A binder at this site on the HD/PDEase domain-containing protein from Flavobacteriales has to accommodate two kinds of chemistry. Loops rich in glutamate, histidine and tyrosine lie alongside helices bearing aliphatic and aromatic side chains. Covering nonpolar surface releases water, but any polar group buried in the process needs a new hydrogen-bonding partner. All structures and outcomes described here are computed, and none rests on a binding measurement.

Target sequence: MDFSEAKDYIVERLIKELPKDLYYHGAHHTFDVVKSVHSLSVAEKLSNADFFVLLTAAYFHDAGYIYRYEHNEPIAVKMARKSLPDFGYSPEQIDVIENIIMATSHSIEPKTKLEMIMCDADHDYFGRHDYQKIAVSLRKELAVYEAEYSDEIWLDMQIKYLENNHRYYTETAIREKQPQKEHRIQVLKNQLDVLVNA

Starting nanobody (VHH): QVQLVESGGGLVQPRGSLRLSCAASGFNFYYPSTSWYRQAPGKEREMVSTIKVVGGYINYSDSVKGRFTISRDNAKNTVYLHMNSLKPEDTAVYYCNAYNSFIDPWGQGTQVTVSS

A model of the two together, with the target as the first chain:
């Protein structure tokens, strides 16, 4: 597999072809996720082969946003299956990459270590101090593609997602990110309480 | 917990009509996108129709255009699929899917059978 060529191919497509009003799902999101994948892969002691397969999946995972806002993971998979053979990826490697990309879908639980690292990396910011800046960008994007949410609804949606739908899977992410995620949930709950009692 | 409950399926003769309902319950009524999908035995699940709040967007698959109508009642938090001129090839389990960027719940499905 030629990871460098695969990366250059998809990065060029993300920069040139992603809609400009993807304030959250722009190329910068992919780079942020890749940075988190790198950190988690080192801490989780991945082999070089597994690391580059996982990095490939990370670079491709949101490429489907070029074509469609909703349910775009299968589109990213189709893009990977079409392009990666030209870069020397085996059918077995592409199958693993497909499974990793699909594991980022809301309805799919990760099954393998690579899938768990990818899911944790995709939500690394839930356990970071820059959470609010990133959440503001997501709200702005959603106003274009989904709905303009009131402050009350937006706070409630975040709290429900963080508590009921998201979890960290890897030992590294649980140790390093869970405490700040729990603090974030309390900050959001306090903000909601202030809002509804005003 | 968000729950989607489909209803209104059943056995119907060709050229008959059915109305499917998808009722959402729970704390979260923030689903600006609702879709109907269907799956016939041995086939992949396919989109039938989508309704979105933003832009008043409504879409239909080519196979159901002019026969099916999707609508939303926000007061009841319910989306409907009015199916007219039913054909044997419309026989499938019909699934409701609600979507926002955080969650993507699916209903359990309701069987529609059009006698041949």

Residues are numbered sequentially along each chain, without an antibody numbering scheme. Each step alters the nanobody and is compared with the working design, the best obtained up to that point. The starting nanobody has no reliably predicted binding orientation.

Step 1 introduces N28T+K52R+S101H, and predicted binding is improved. A defined complex now emerges. In CDR1, T28 forms a backbone hydrogen bond with target K160. In CDR2, R52 makes a salt bridge to target E70 and a hydrogen bond to the backbone of target E146, a dual role suited to its guanidinium group. In CDR3, H101 rests against target L138 and L142 and makes backbone hydrogen bonds with target H106 and E146. The gain cannot be assigned to any one change, and all three enter the working design.

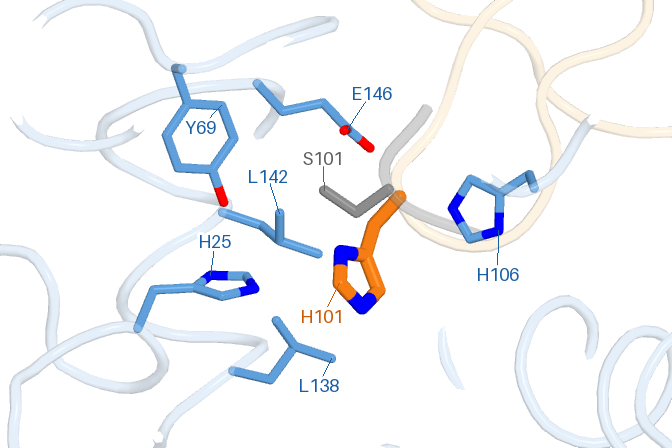
S101H near target H106, L138, L142 and E146, with the old side chain in gray, the new one in orange and target residues in blue. These views use one predicted model apiece and draw its polar contacts as dashes; the discussion ignores those that don't recur across predictions.

Step 2, Y30I+P32K+N100Y, is strongly disfavored by the calculation. In CDR1, Y30 lies against target Y149 and I153 and P32 against target E146 and A147, while N100 in CDR3 meets target M157. The variant reshapes all three positions and no longer settles into a dependable orientation. The responsible change is not isolated.

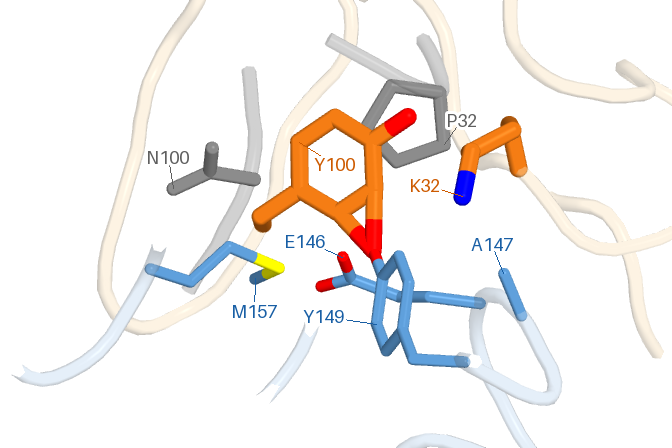
N100Y and P32K with target E146, A147, Y149 and M157.

With F102R in step 3, predicted binding is reduced. F102 in CDR3 sits among target L138, W154, M157 and Y161, with a backbone hydrogen bond to target H106. The arginine variant cannot be placed with confidence, plausibly because a charged group is costly to bury in this largely nonpolar patch.

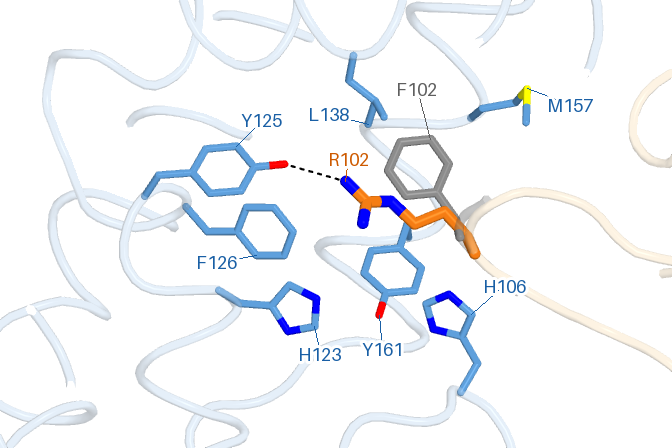
F102R with target H106, L138, M157 and Y161.

Step 4 makes the change N100S, which the calculation favors. The asparagine's contact with target M157 gives way to glancing contacts between serine and target H106, E146 and Y149. Elsewhere, binder S33 comes against target E70 and framework Y37 gains a hydrogen bond to target H71, while binder F29 leaves target M157 and K160, and binder Y30 leaves target Y149. The smaller side chain may let the nanobody reseat toward the loop bearing E70 and H71. S100 is retained.

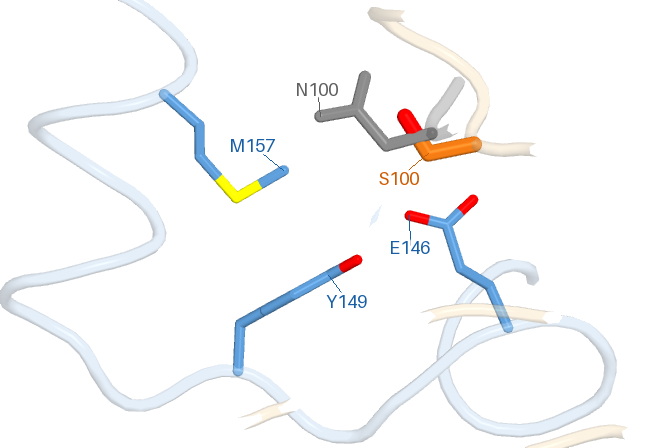
N100S with target E146, Y149 and M157.

In step 5, Y99G sharply reduces predicted binding. The CDR3 tyrosine spans target Y69, E70 and H71, and without it no reliable complex is modelled. Glycine removes a broad aromatic surface and makes the backbone more flexible, and either effect could contribute.

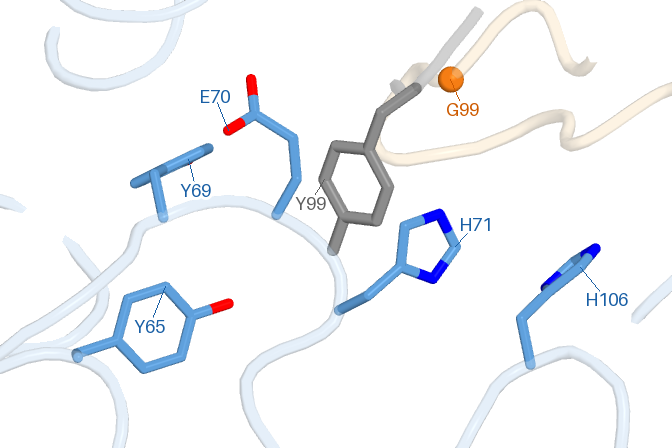
Y99G with target Y69, E70 and H71.

Step 6 combines S33F+S100L+F102G and is heavily disfavored. The variant, which has no well-defined placement, gives up the CDR1 hydroxyl that hydrogen-bonds to target E70, enlarges the lightly engaged S100, and removes the ring lying on target W154, M157 and Y161. Any of these could be damaging.

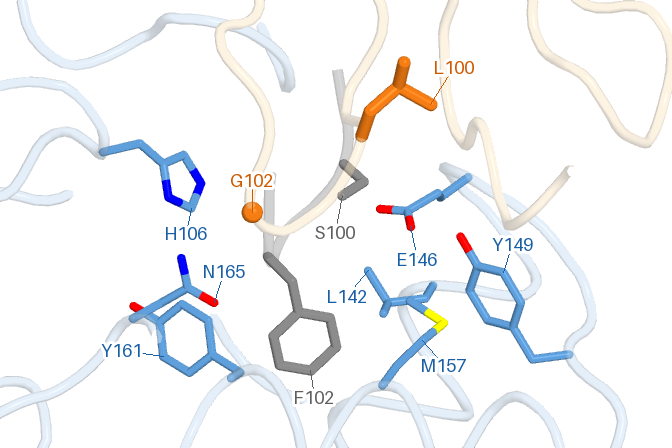
F102G and S100L, overlaid on the earlier design's pose, with target H106, E146, M157 and Y161.

For S100Y alone, in step 7, predicted binding falls steeply. Serine only grazes target H106, E146 and Y149, yet tyrosine in its place leaves the binding orientation unresolved. Sparse contact evidently need not mean that there is space for a ring.

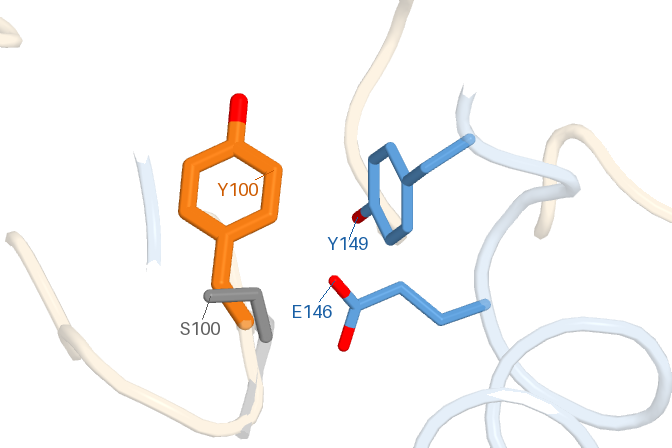
S100Y with target E146 and Y149.

Step 8 tests F102Y, and predicted binding is essentially unchanged. Tyrosine covers target W154, M157 and Y161 as phenylalanine does, suggesting that the ring supplies the useful interaction and the hydroxyl is merely tolerated. The working design keeps F102.

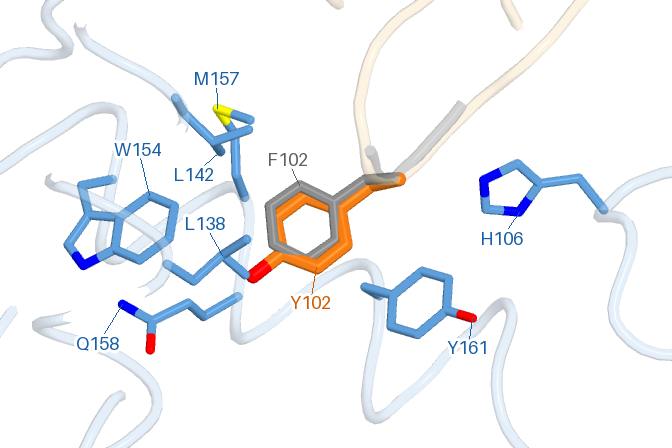
F102Y with target W154, M157 and Y161.

The calculation strongly disfavors step 9, S33E+H101D+F102D. Carboxylates replace the serine bonded to target E70, the histidine next to target L138, L142 and E146, and the phenylalanine in the nonpolar patch. No credible complex results. Repulsion from the target's glutamates and burial of charge are both plausible causes, but the individual effects are not separated.

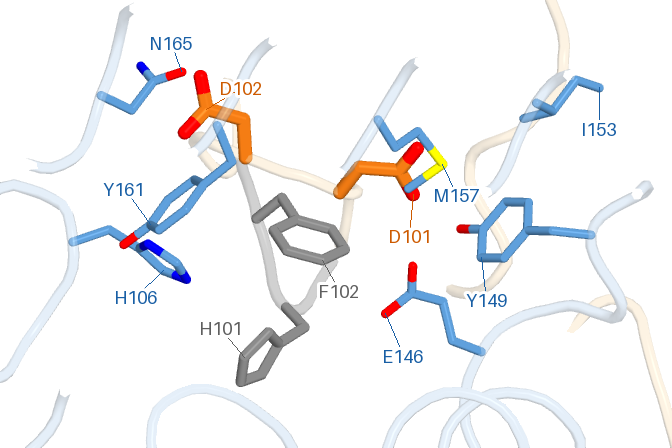
H101D and F102D, overlaid on the earlier design's pose, with target H106, E146, M157 and Y161.

V54A, in step 10, improves predicted binding. Valine at this CDR2 position touches target V144, E146 and A147. Alanine lies against target V144, Y145 and E146, and its main chain hydrogen-bonds to that of E146, probably because the smaller side chain permits a closer approach. Framework E44 also gains a salt bridge to target K78. A54 is carried forward.

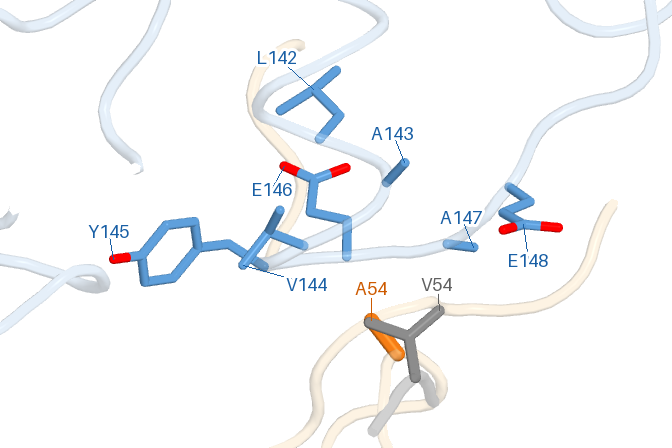
V54A with target V144, Y145, E146 and A147.

Step 11 applies S33T+R52F+F102D, with a large reduction in predicted binding. In the working design, S33 hydrogen-bonds to target E70, R52 pairs with the same carboxylate and leans on target Y145, and F102 covers target W154, M157 and Y161. The variant lacks both the cation and the CDR3 ring, and its placement is uncertain. Whether threonine alone could serve at position 33 remains open.

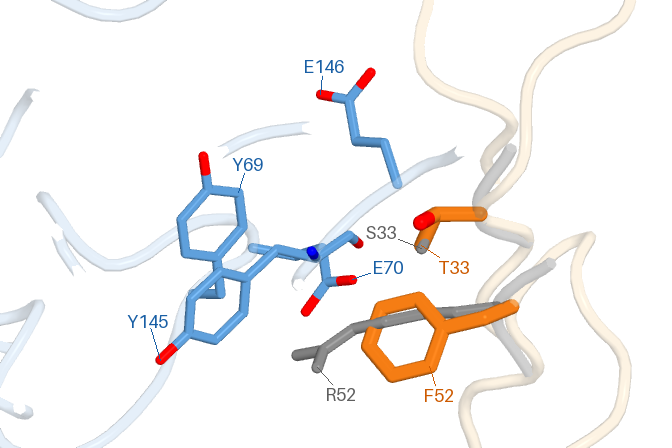
R52F and S33T, overlaid on the earlier design's pose, with target Y69, E70, Y145 and E146.

In step 12, A54F is disfavored by the calculation. Alanine's contacts with target V144, Y145 and E146 disappear, including the main-chain hydrogen bond, and phenylalanine finds no persistent partner. Binder S33 loses its hydrogen bond to target E70, and binder R52 and V53 part from target Y145 and A147, respectively, although binder F29 regains target K160. Alanine is preferred to both larger residues, consistent with CDR2 needing to lie close to the target.

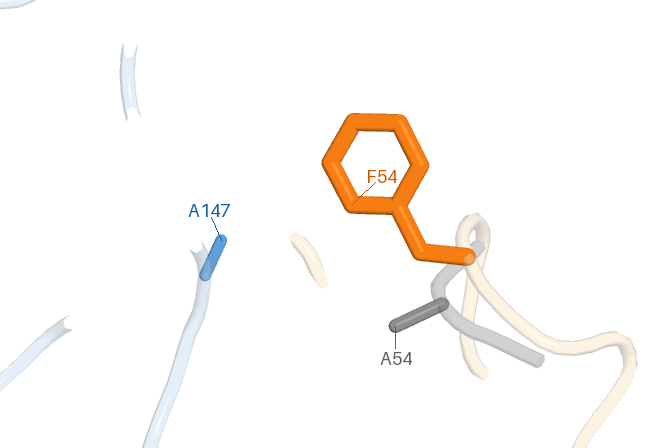
A54F near target A147, with the old binder overlaid on the new pose.

Step 13 introduces P32H, and predicted binding is greatly improved. Proline touches target E146, whereas histidine makes no lasting contact with the target. The neighboring binder residue Y31, however, now rests on target A147, Y149 and I153, while binder Y99 loses its packing with target Y69 and binder D104 its packing with target H71. The benefit appears indirect: replacing the constrained proline may let CDR1 present Y31 more effectively, though a specific role for histidine is not established. H32 joins the working design.

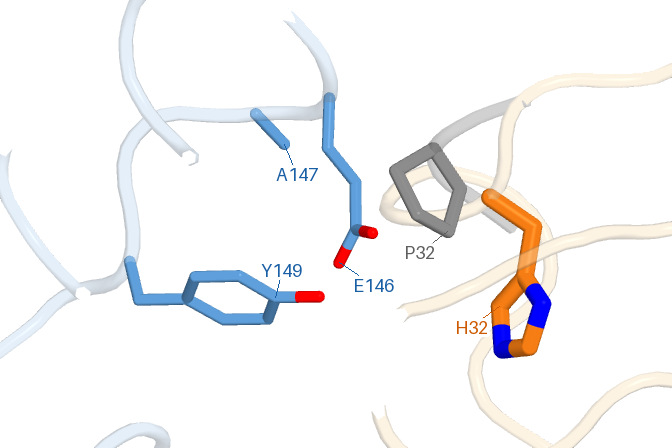
P32H with target E146, A147 and Y149.

D104T, in step 14, is strongly disfavored. The CDR3 aspartate hydrogen-bonds to target H71 and lies against target H106, while threonine only touches H71. Hydrogen bonds from binder Y37 to target H71 and from binder S100 to target H106 are also lost, and a new backbone hydrogen bond between binder Y31 and target Y149 does not compensate. The carboxylate seems to organize the polar network around the target's histidines.

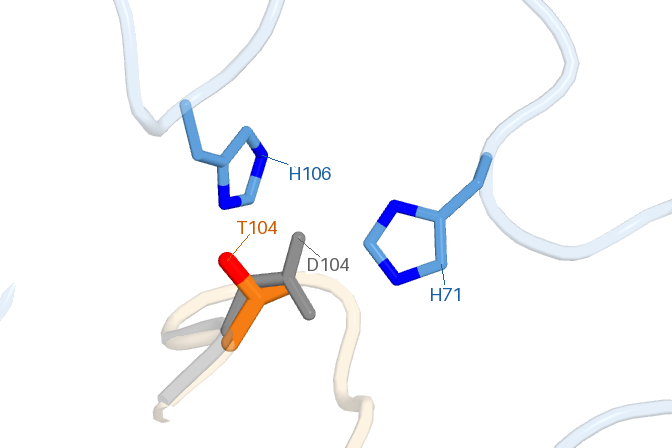
D104T with target H71 and H106.

Predicted binding stays about the same with H101N in step 15. Asparagine preserves the backbone hydrogen bonds with target H106 and E146 and the contacts with target L138 and L142, so the imidazole appears dispensable. Binder Y99 regains target Y69 as binder A54 loses target Y145. The working design keeps H101.

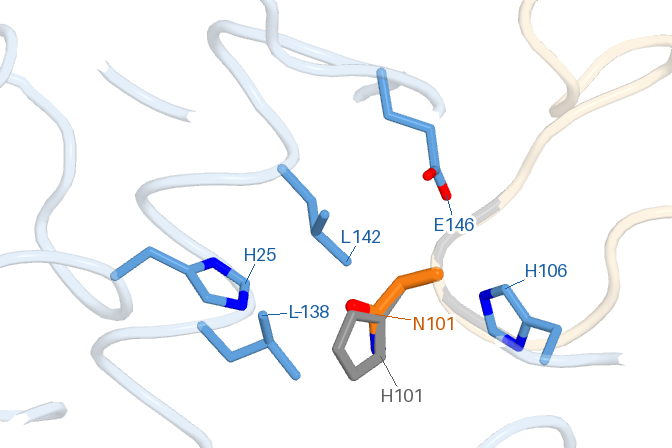
H101N with target H106, L138, L142 and E146.

In step 16, S33L markedly reduces predicted binding. Leucine still touches target E70 but cannot replace serine's hydrogen bond, and the salt bridge from binder R52 to E70 breaks as well. Binder V53 leaves target A147, while binder Y31 gains a backbone hydrogen bond to target Y149 and binder Y99 gains contact with target Y69. The likely cost is a carboxylate covered by hydrocarbon and deprived of its polar partners.

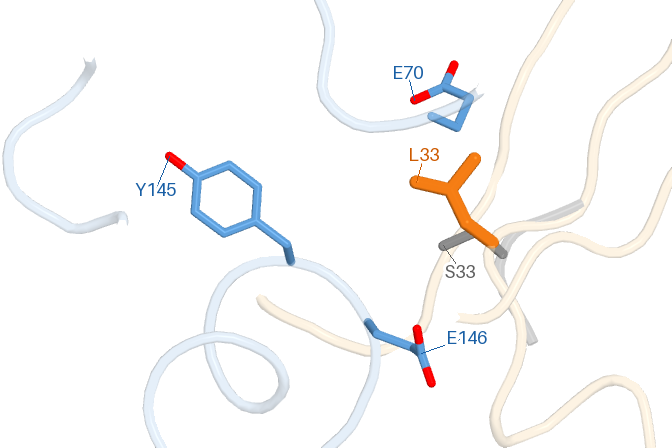
S33L with target E70, Y145 and E146.

Step 17 examines S100L on its own, and the calculation strongly disfavors it. In the working design, S100 makes a backbone hydrogen bond with target H106. Leucine loses that bond and presses against target E146, suggesting that its bulk displaces this part of CDR3.

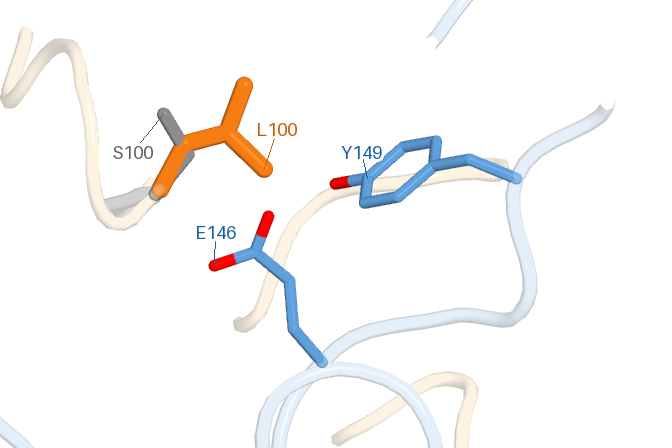
S100L with target E146 and Y149.

With S100R in step 18, predicted binding is again much reduced. Arginine reaches target E146, Y149 and M157 and hydrogen-bonds to Y149, but the backbone bond with target H106 is lost. Binder D104 gains packing with target H71, while binder V53 leaves target A147. Added contacts do not rescue the variant. The results for asparagine, tyrosine, leucine and arginine together point to a size limit at position 100.

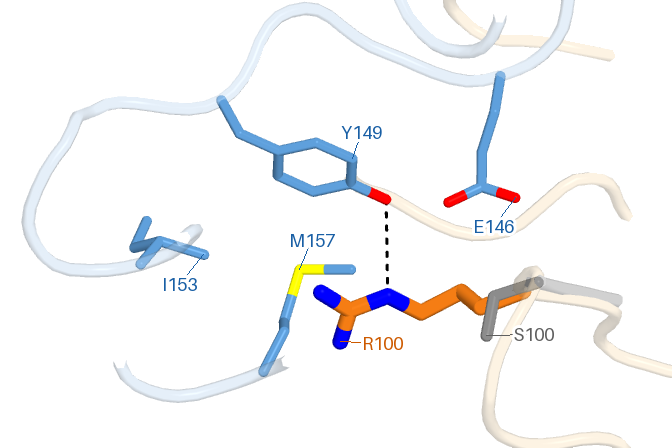
S100R with target E146, Y149, I153 and M157.

The best design overall is the one reached in step 13, carrying N28T+P32H+K52R+V54A+N100S+S101H. Its predicted binding is far better than that of the starting nanobody, and its interface is modelled with confidence.

Final nanobody: QVQLVESGGGLVQPRGSLRLSCAASGFTFYYHSTSWYRQAPGKEREMVSTIRVAGGYINYSDSVKGRFTISRDNAKNTVYLHMNSLKPEDTAVYYCNAYSHFIDPWGQGTQVTVSS

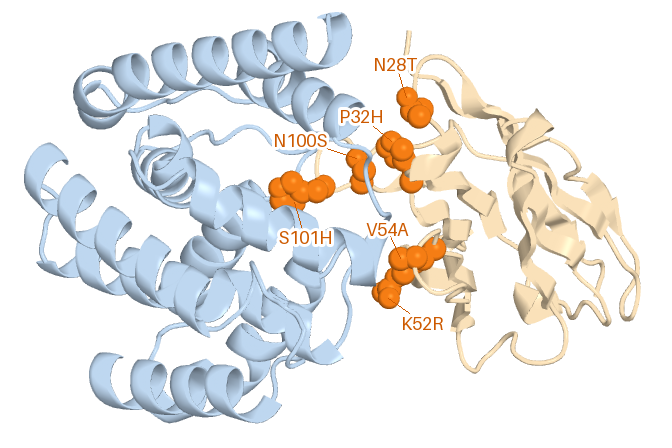
The whole final complex, with the target in pale blue, the binder in pale orange and side chains that differ from the start as orange spheres.

For this target, the predictions favor aromatic side chains at a few binder positions, supported by closely matched polar groups. Phenylalanine or tyrosine at 102 covers target W154, M157 and Y161, Y99 lies along target E70 and H71, and Y31 meets target A147, Y149 and I153, an arrangement that appears when histidine replaces proline at 32. Target E70 is served by a small hydroxyl at binder position 33 and by arginine at 52. Target H71 pairs with binder D104 and Y37, with framework W106 alongside, and binder E44 complements target K78.

Where backbone hydrogen bonds hold the chains together, the predictions favor modest side chains: alanine at binder position 54, serine at 100, and histidine or asparagine at 101. They argue against bulk at 54 or 100, charge at 102, removal of the ring at 99, and changes at 33 or 104 that leave target E70 or H71 without their polar partners.